User: Which surface of the target, a 3-keto-disaccharide hydrolase domain-containing protein from Ktedonobacter sp., does this antibody Fv cover?

Target: MNTNFSDFTYQVTMQIARGDFAGITFRGDDANSRYYSYIFAQDGSYILFLYTSGTHPKTLKSGTASQFNTSSGQSNDIGVVARGSSISLYANKQEIATVTDSTFSSGQIGTIVYNTGNAVEAVYSNLKVWTF

Starting Fv: VH: EVQLQESGPSLVKPSQTLSLTCSVTGDSVTSNFWSWIRKFPGNKLEYMGYIDIFENTNYHPSLKSRISITRDTSKNQYYLQLNSVTTEDTATYYCARGLIGYWGQGTSVTVSS VL: DIVLTQSPATLSVTPGDSVSLSCRASQSVEDLLHWYQQKSHESPRLLIKYASTLMSGIPSRFSGSGSGTDFTLSINSVETEDFGMYFCQQTHSENLTFGGGTKLEIK

A model of the two together, with the target as the first chain:
Amino acid sequence: MNTNFSDFTYQVTMQIARGDFAGITFRGDDANSRYYSYIFAQDGSYILFLYTSGTHPKTLKSGTASQFNTSSGQSNDIGVVARGSSISLYANKQEIATVTDSTFSSGQIGTIVYNTGNAVEAVYSNLKVWTF
Amino acid sequence: EVQLQESGPSLVKPSQTLSLTCSVTGDSVTSNFWSWIRKFPGNKLEYMGYIDIFENTNYHPSLKSRISITRDTSKNQYYLQLNSVTTEDTATYYCARGLIGYWGQGTSVTVSS
Amino acid sequence: DIVLTQSPATLSVTPGDSVSLSCRASQSVEDLLHWYQQKSHESPRLLIKYASTLMSGIPSRFSGSGSGTDFTLSINSVETEDFGMYFCQQTHSENLTFGGGTKLEIK
């Protein structure tokens, strides 16, 4: 299924069962490894990455989010509101941060797991997208 | 269980480069943020910087001109390099997993002629 | 940098006393304020994250409160193993900072 989104709210329920980082991608072109990725570790640390080519992304924002429920086995709603160059990051319907980046204006949405040494297991449900 | 062990010289002369190693067991250096923190005489703590899962770094502005944090995944280690040290860099240096959480034992470094 | 000011610098108490340690931020850090304990010859240990979330394995006599700029670590009925240094840390800004510490010592 190919859906192209420019300005939107994208939310998913995510449970990290074990491992490193998991999250969502947006405004993506997976064939060319061009997308934003918004990922969490179970400890509530988060990163917003920008992939423009290759496998080494640029960090647009990182930090810790008290809005994220760090209890083992718990699900969290994670979400993005993208409007023009404004990208707002959410956990459990609360804003964590807003960044400005105009590199991509549209593309696909998706999910991503990041495994750098441990098996990662994440479960996604309730994927919702609203356009403006 | 994650364990972190700092190693390196305990004495460095002014103007030289301080090089420290953090050896990690029980986890991969690619799995999280990895930090360097130092405690000065008098118990003042300074967050020096970190390296992330793709080797992107963030450094305290006062150190940006002379600090480098790198890693070696084959040895499961990450490193601190601090150039042009002065006596003001005398401190206990800690490595730590994550932005908040688990610290190593610390290693004492004196900068003296 | 966000400056974290801890007070008092030293707190002398008898075991069994209840105490409060203060951390004040120079600007709002929301609830992104964390507390560490460092006993003599040990590495720092995370007690409380996000102002009030007690870490697993930390005794329930420890608690944290506050938001914005004013934060408190409370120890109900201090025990002999509680003596040492206490530090606050903020993760609100890109430049992570610590407070100057409070030494909890036996009277």
């Amino acid at each position: 299924m190919n859906t192209n989104f420019s300005d939107f709210t994208y939310q998913v329920t995510m449970q990290i069962a074990r491992g490193d980082f998991a999250g969502i991608t947006f405004r993506g072109d997976d064939a060319n490894s061009r997308y934003y990725s918004y990922i969490f570790a179970q400890d509530g640390s988060y990163i917003l990455f920008l992939y423009t080519s290759g496998t080494h992304p640029k960090t647009l924002k990182s930090g810790t989010a008290s809005q994220f429920n760090t209890s083992s086995g718990q699900s969290n709603d994670i979400g993005v509101v993208a409007r023009g160059s404004s990208i707002s990051l959410y956990a459990n319907k609360q804003e964590i941060a807003t960044v400005t980046d105009s590199t991509f204006s549209s593309g696909q949405i998706g999910t991503i797991v990041y495994n750098t040494g441990n098996a990662v297991e994440a479960v996604y449900s309730n994927l919702k997208v609203w356009t403006f | 269980e994650v364990q972190l062990q700092e190693s390196g010289p305990s004495l460095v002369k002014p103007s030289q480069t301080l090089s420290l190693t953090c050896s990690v067991t029980g986890d991969s250096v690619t799995s999280n943020f990895w930090s360097w923190i130092r405690k000065f005489p008098g118990n003042k703590l300074e967050y020096m910087g970190y390296i992330d899962i793709f080797e992107n770094t963030n450094y305290h502005p006062s150190l940006k001109s002379r600090i480098s944090i790198t890693r070696d995944t084959s040895k499961n280690q990450y490193y601190l390099q601090l150039n042009s040290v002065t006596t003001e860099d005398t401190a206990t240096y800690y490595c730590a997993r994550g932005l908040i959480g688990y610290w190593g034992q610390g290693t004492s470094v004196t900068v003296s002629s | 940098d966000i400056v974290l000011t801890q007070s008092p610098a030293t707190l002398s108490v008898t075991p069994g006393d209840s105490v409060s340690l203060s951390c004040r931020a120079s600007q709002s850090v929301e609830d992104l304020l964390h507390w560490y304990q460092q006993k003599s010859h040990e590495s720092p240990r995370l007690l409380i994250k996000y102002a009030s979330t007690l870490m697993s394995g930390i005794p329930s006599r420890f608690s944290g409160s506050g938001s914005g700029t004013d934060f408190t670590l409370s120890i109900n009925s201090v025990e002999t193993e509680d003596f040492g240094m206490y530090f606050c840390q903020q993760t609100h800004s890109e430049n992570l900072t610590f407070g100057g510490g409070t030494k909890l010592e036996i009277k």

Reply: It covers a face of strands and adjoining loops. The heavy chain meets a hydrophobic patch of F21, I47, F49 and Y114, while the light chain lies along the polar stretch around T64 and S66. Binder residues carry H: or L:, target residues have no prefix, and numbering is sequential along each chain. All structures and outcomes here are computed, and none is measured.

User: The first step is H:L99Y, in CDR-H3, where leucine rests against G63 and T64. Does it sacrifice predicted binding strength?

Reply: Yes, a great deal. The variant cannot be placed reliably on the target, perhaps because tyrosine is too bulky so near the target's backbone. The starting design remains the running best.

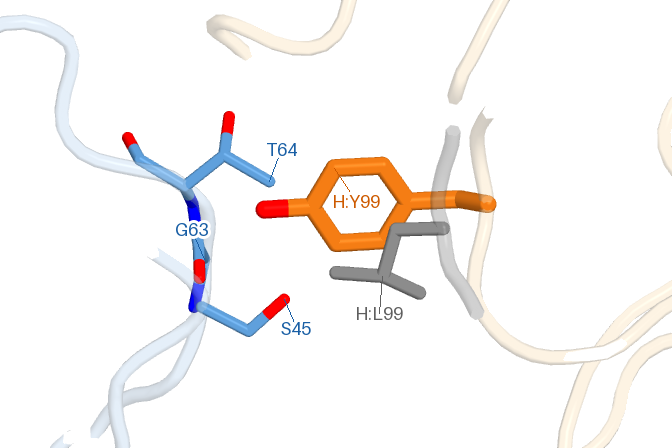
H:L99Y is overlaid on the earlier pose near S45, G63 and T64, with the old side chain gray, the new one orange and target residues blue. Dashes in these pictures mark polar contacts in a single prediction; a bond that most other predictions lack is treated as absent in the text.

User: L:E30, in CDR-L1, has no lasting target contact. What is the expected effect of L:E30R?

Reply: Essentially none. Arginine hydrogen-bonds to the I96 backbone, but that apparently adds little, and the substitution is not kept.

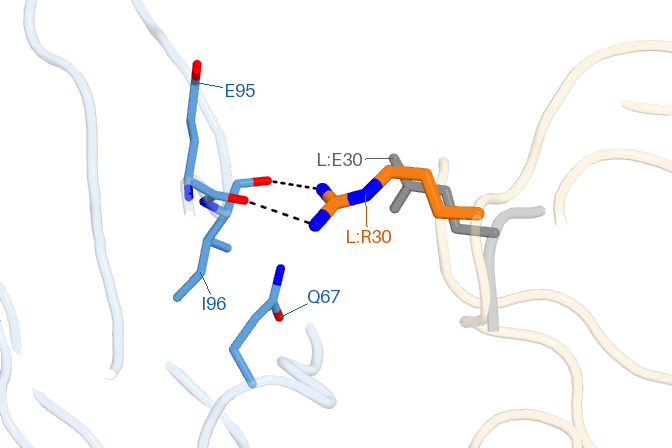
L:E30R is shown with Q67, E95 and I96.

User: Next come H:F54V and L:L32D together. The CDR-H2 phenylalanine contacts F49, P57 and Y114, its backbone bonding to H56; the leucine grazes T64 and S66. Does the pair strengthen, weaken or preserve predicted binding?

Reply: It strengthens it, by this estimate, and becomes the running best. Valine keeps F49 and P57, aspartate only brushes T64, and H:R97 gains a salt bridge to D43. The interface may settle differently, but neither substitution can be credited alone.

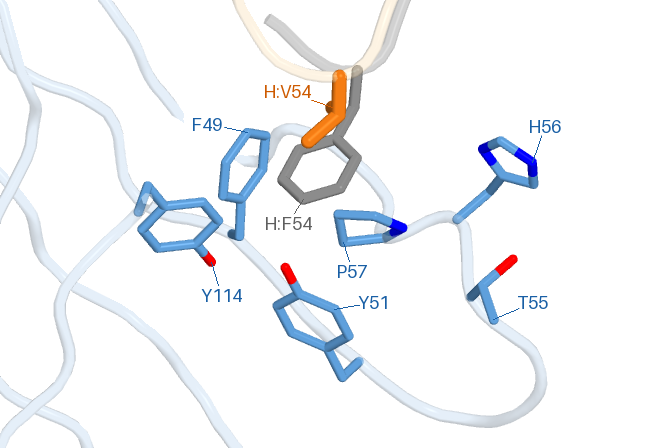
H:F54V is shown with F49, H56, P57 and Y114.

User: H:I53 nestles against F21, I47, F49 and Y114, and H:N56 hydrogen-bonds to T59 and the P57 backbone. Is H:I53L with H:N56D a predicted improvement over the running best?

Reply: No, it's on par, and neither is kept. Leucine retains the patch except F49 and adds a backbone bond to Y114. Aspartate trades P57 for closer engagement with T59. Gains and losses may cancel.

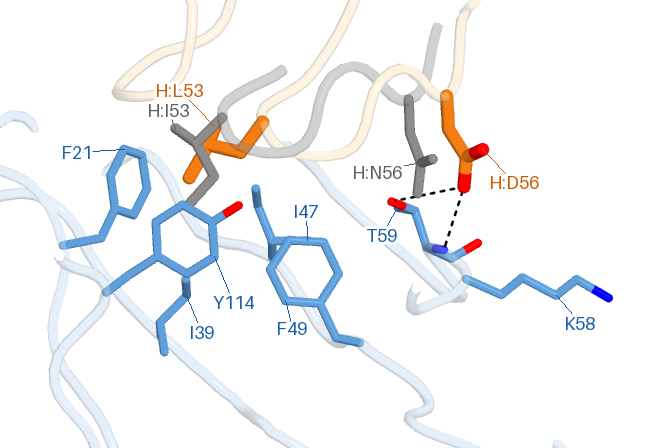
H:I53L and H:N56D are shown with F21, I47, F49, T59 and Y114.

User: L:E30 still lacks a stable contact. Summarise the binding consequence of L:E30R on the present running best.

Reply: Enhanced binding is predicted, so it is carried forward. Arginine bonds to the E95 backbone, and L:D32 gains a bond to the S66 backbone. The background has changed since the earlier attempt: with L:D32 beside L:D31, removing a third acid may relieve crowded negative charge.

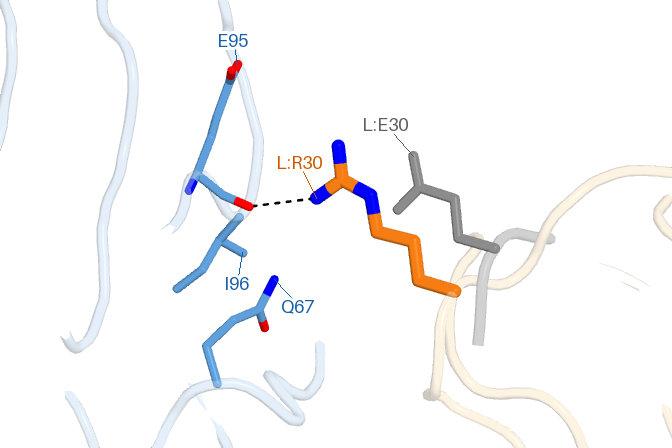
L:E30R is shown beside Q67, E95 and I96.

User: Does L:R30I, replacing that arginine bonded to the E95 backbone, sacrifice predicted strength?

Reply: No, strength is preserved, though the running best keeps arginine. Isoleucine only skims S66, Q67, E95 and I96. This suggests that losing the glutamate matters more than the arginine's hydrogen bond.

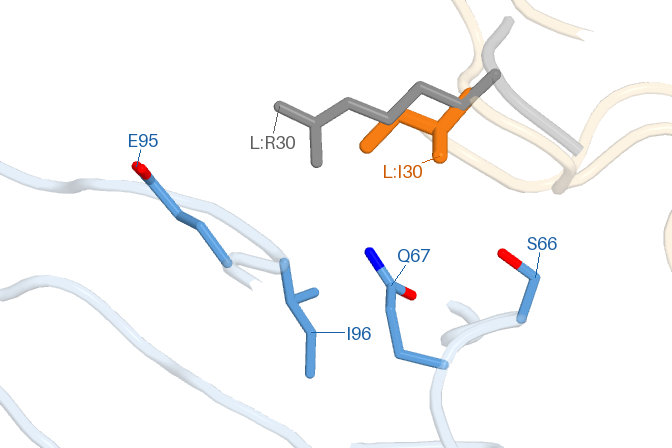
L:R30I is shown with S66, Q67, E95 and I96.

User: H:N56 now hydrogen-bonds to H56, T59 and the P57 backbone. What is the expected effect of H:N56D alone?

Reply: It is expected to diminish binding sharply, so asparagine stays. Aspartate holds T59 but loses H56 and P57, plausibly because it cannot donate a hydrogen bond as an amide does. It was tolerated alongside H:I53L on an earlier background, so the cost seems to depend on context; the contacts don't settle why.

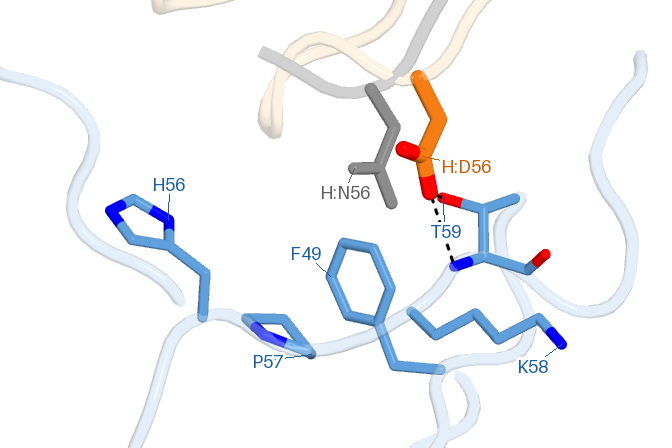
H:N56D is shown with H56, P57 and T59.

User: What is your best estimate for H:N56F, replacing the same link to H56, P57 and T59?

Reply: It weakens binding greatly, by this estimate, and is dropped. The ring leans on T59 but forms none of asparagine's hydrogen bonds, and the H:V54 backbone loses H56. Hydrophobic contact appears a poor replacement at this polar site.

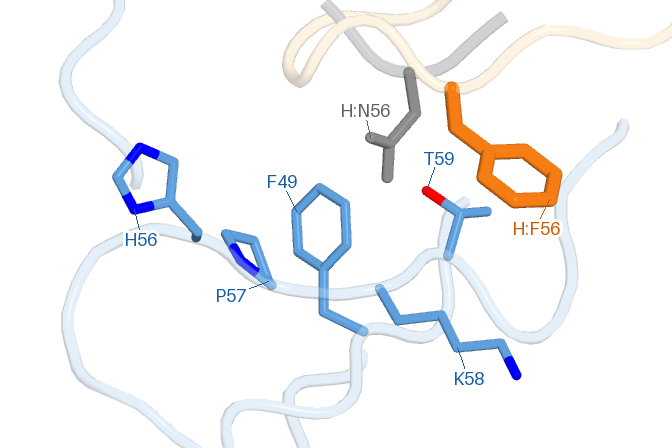
H:N56F is shown with H56, P57 and T59.

User: Is H:I53A, where isoleucine touches F21, I47, F49 and Y114, a predicted improvement over the running best?

Reply: No, it's a step backward, and isoleucine stays. Alanine reaches only F21. Since leucine retained most of these contacts, the patch probably needs a sizeable hydrophobic side chain.

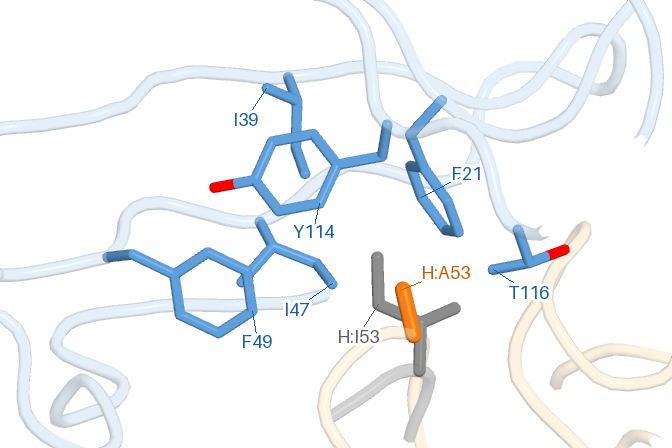
H:I53A is shown with F21, I47, F49 and Y114.

User: L:H92, in CDR-L3, makes no persistent contact. Summarise the binding consequence of L:H92K.

Reply: Enhanced binding is predicted, making this the running best. Lysine itself hardly reaches T64, but L:R30 gains a bond to the T64 backbone, and L:D31 and L:D32 gain bonds to S66. The effect looks indirect, with the positive charge perhaps steadying the acidic CDR-L1.

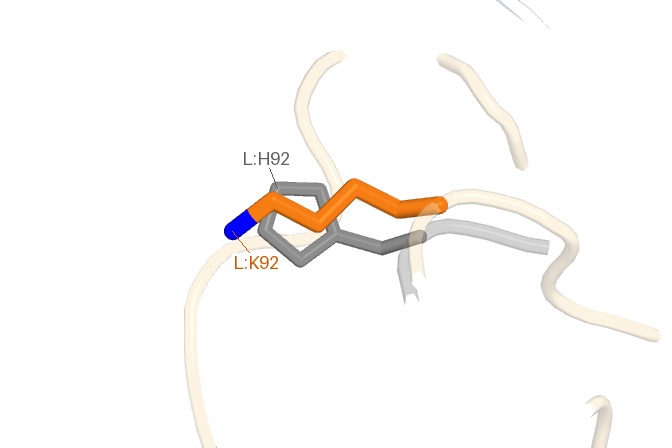
L:H92K is shown, with no target residue near enough to draw.

User: L:E94 lies against K61 and hydrogen-bonds to the S62 backbone. Does L:E94Q sacrifice predicted strength?

Reply: No, strength is preserved, and the running best is unchanged. Glutamine loses the hydrogen bond but touches both K61 and S62, so the negative charge seems dispensable despite the nearby lysine.

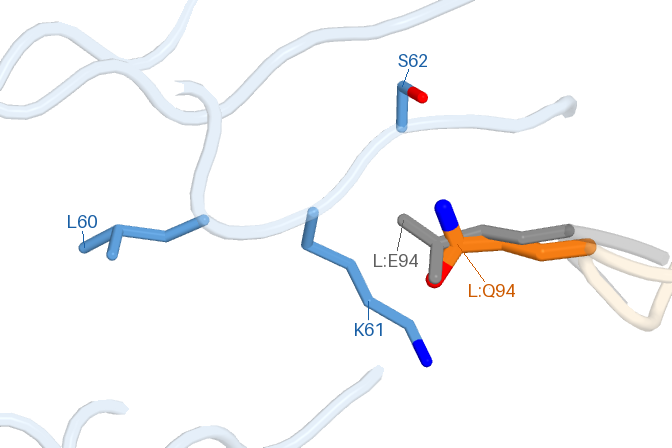
L:E94Q is shown with L60, K61 and S62.

User: H:I53 covers F21, I47, F49 and Y114, while L:D32 now hydrogen-bonds to T64, S66 and the backbone of A65 and S66. What is the expected effect of H:I53V with L:D32N?

Reply: The pair is expected to diminish binding severely and is not kept. Valine loses I47 and Y114, and asparagine keeps bonds only to T64 and the S66 backbone. Thinner hydrophobic contact, a reduced polar network or both could be responsible.

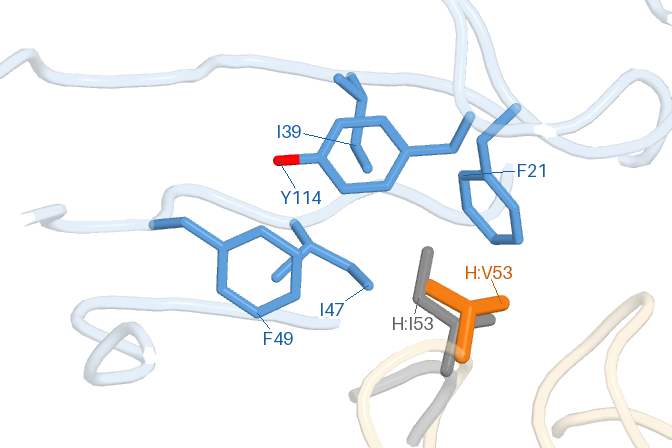
H:I53V is shown with F21, I47, F49 and Y114.

User: H:F33, in CDR-H1, sits against F21, S45, I47 and S62. Does H:F33H strengthen, weaken or preserve predicted binding?

Reply: It preserves it, by this estimate, and phenylalanine stays. Histidine gives up F21 and S45 but keeps I47 and hydrogen-bonds to S62. This partly polar spot seems to accept either ring.

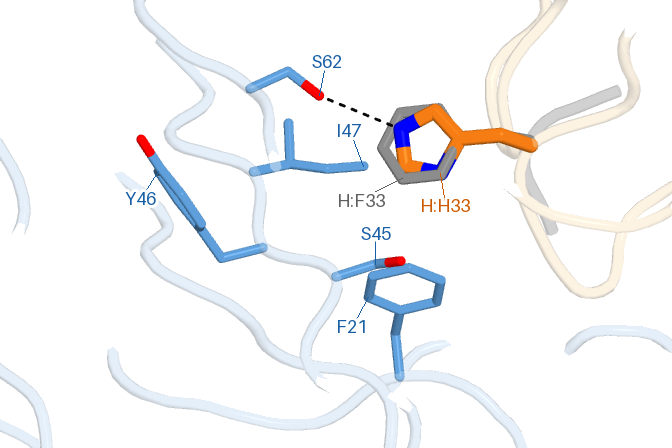
H:F33H is shown with F21, S45, I47 and S62.

User: H:Y50 hydrogen-bonds to S62, and the L:D31 backbone to S66. Is H:Y50E with L:D31E a predicted improvement over the running best?

Reply: No, it's a large step backward, with no dependable placement on the target. Exchanging an aromatic ring for a charge may disrupt the interface, but the two substitutions cannot be separated.

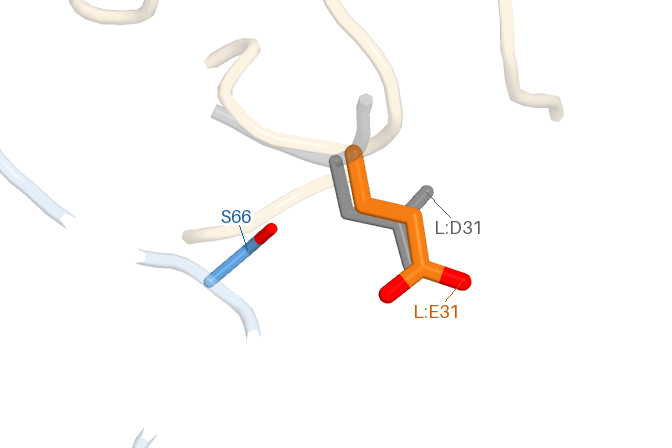
L:D31E is overlaid on the earlier pose beside S66.

User: Which design is best overall?

Reply: The one carrying H:F54V, L:E30R, L:L32D and L:H92K. It is predicted to bind far better than the start, with a confidently modelled interface.

Final Fv: VH: EVQLQESGPSLVKPSQTLSLTCSVTGDSVTSNFWSWIRKFPGNKLEYMGYIDIVENTNYHPSLKSRISITRDTSKNQYYLQLNSVTTEDTATYYCARGLIGYWGQGTSVTVSS VL: DIVLTQSPATLSVTPGDSVSLSCRASQSVRDDLHWYQQKSHESPRLLIKYASTLMSGIPSRFSGSGSGTDFTLSINSVETEDFGMYFCQQTKSENLTFGGGTKLEIK

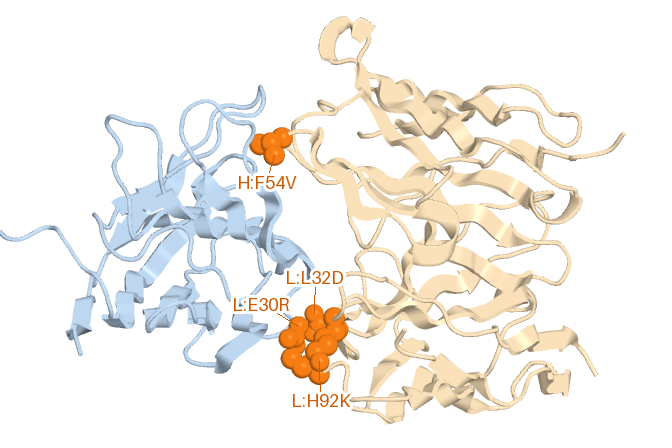
The final complex shows the target in pale blue, the binder in pale orange and the changed side chains as orange spheres.

User: What does this target want from a binder?

Reply: The predictions favor a sizeable aliphatic side chain at H:53 for the F21, I47, F49 and Y114 patch, flanked by valine at H:54 and a ring at H:33. They favor asparagine at H:56 for H56, P57 and T59, and leucine at H:99 over G63 and T64. The best design also keeps H:Y50 bonded to S62.

Along T64 to S66, they favor hydrogen bonding, centred on L:D32, although that residue is never changed alone. Lysine at L:92 and a non-acidic L:30 appear to support it, while L:94 accepts an acid or an amide.

They argue against tyrosine at H:99, alanine at H:53, and phenylalanine or a lone aspartate substitution at H:56, and against pairing H:I53V with L:D32N or H:Y50E with L:D31E.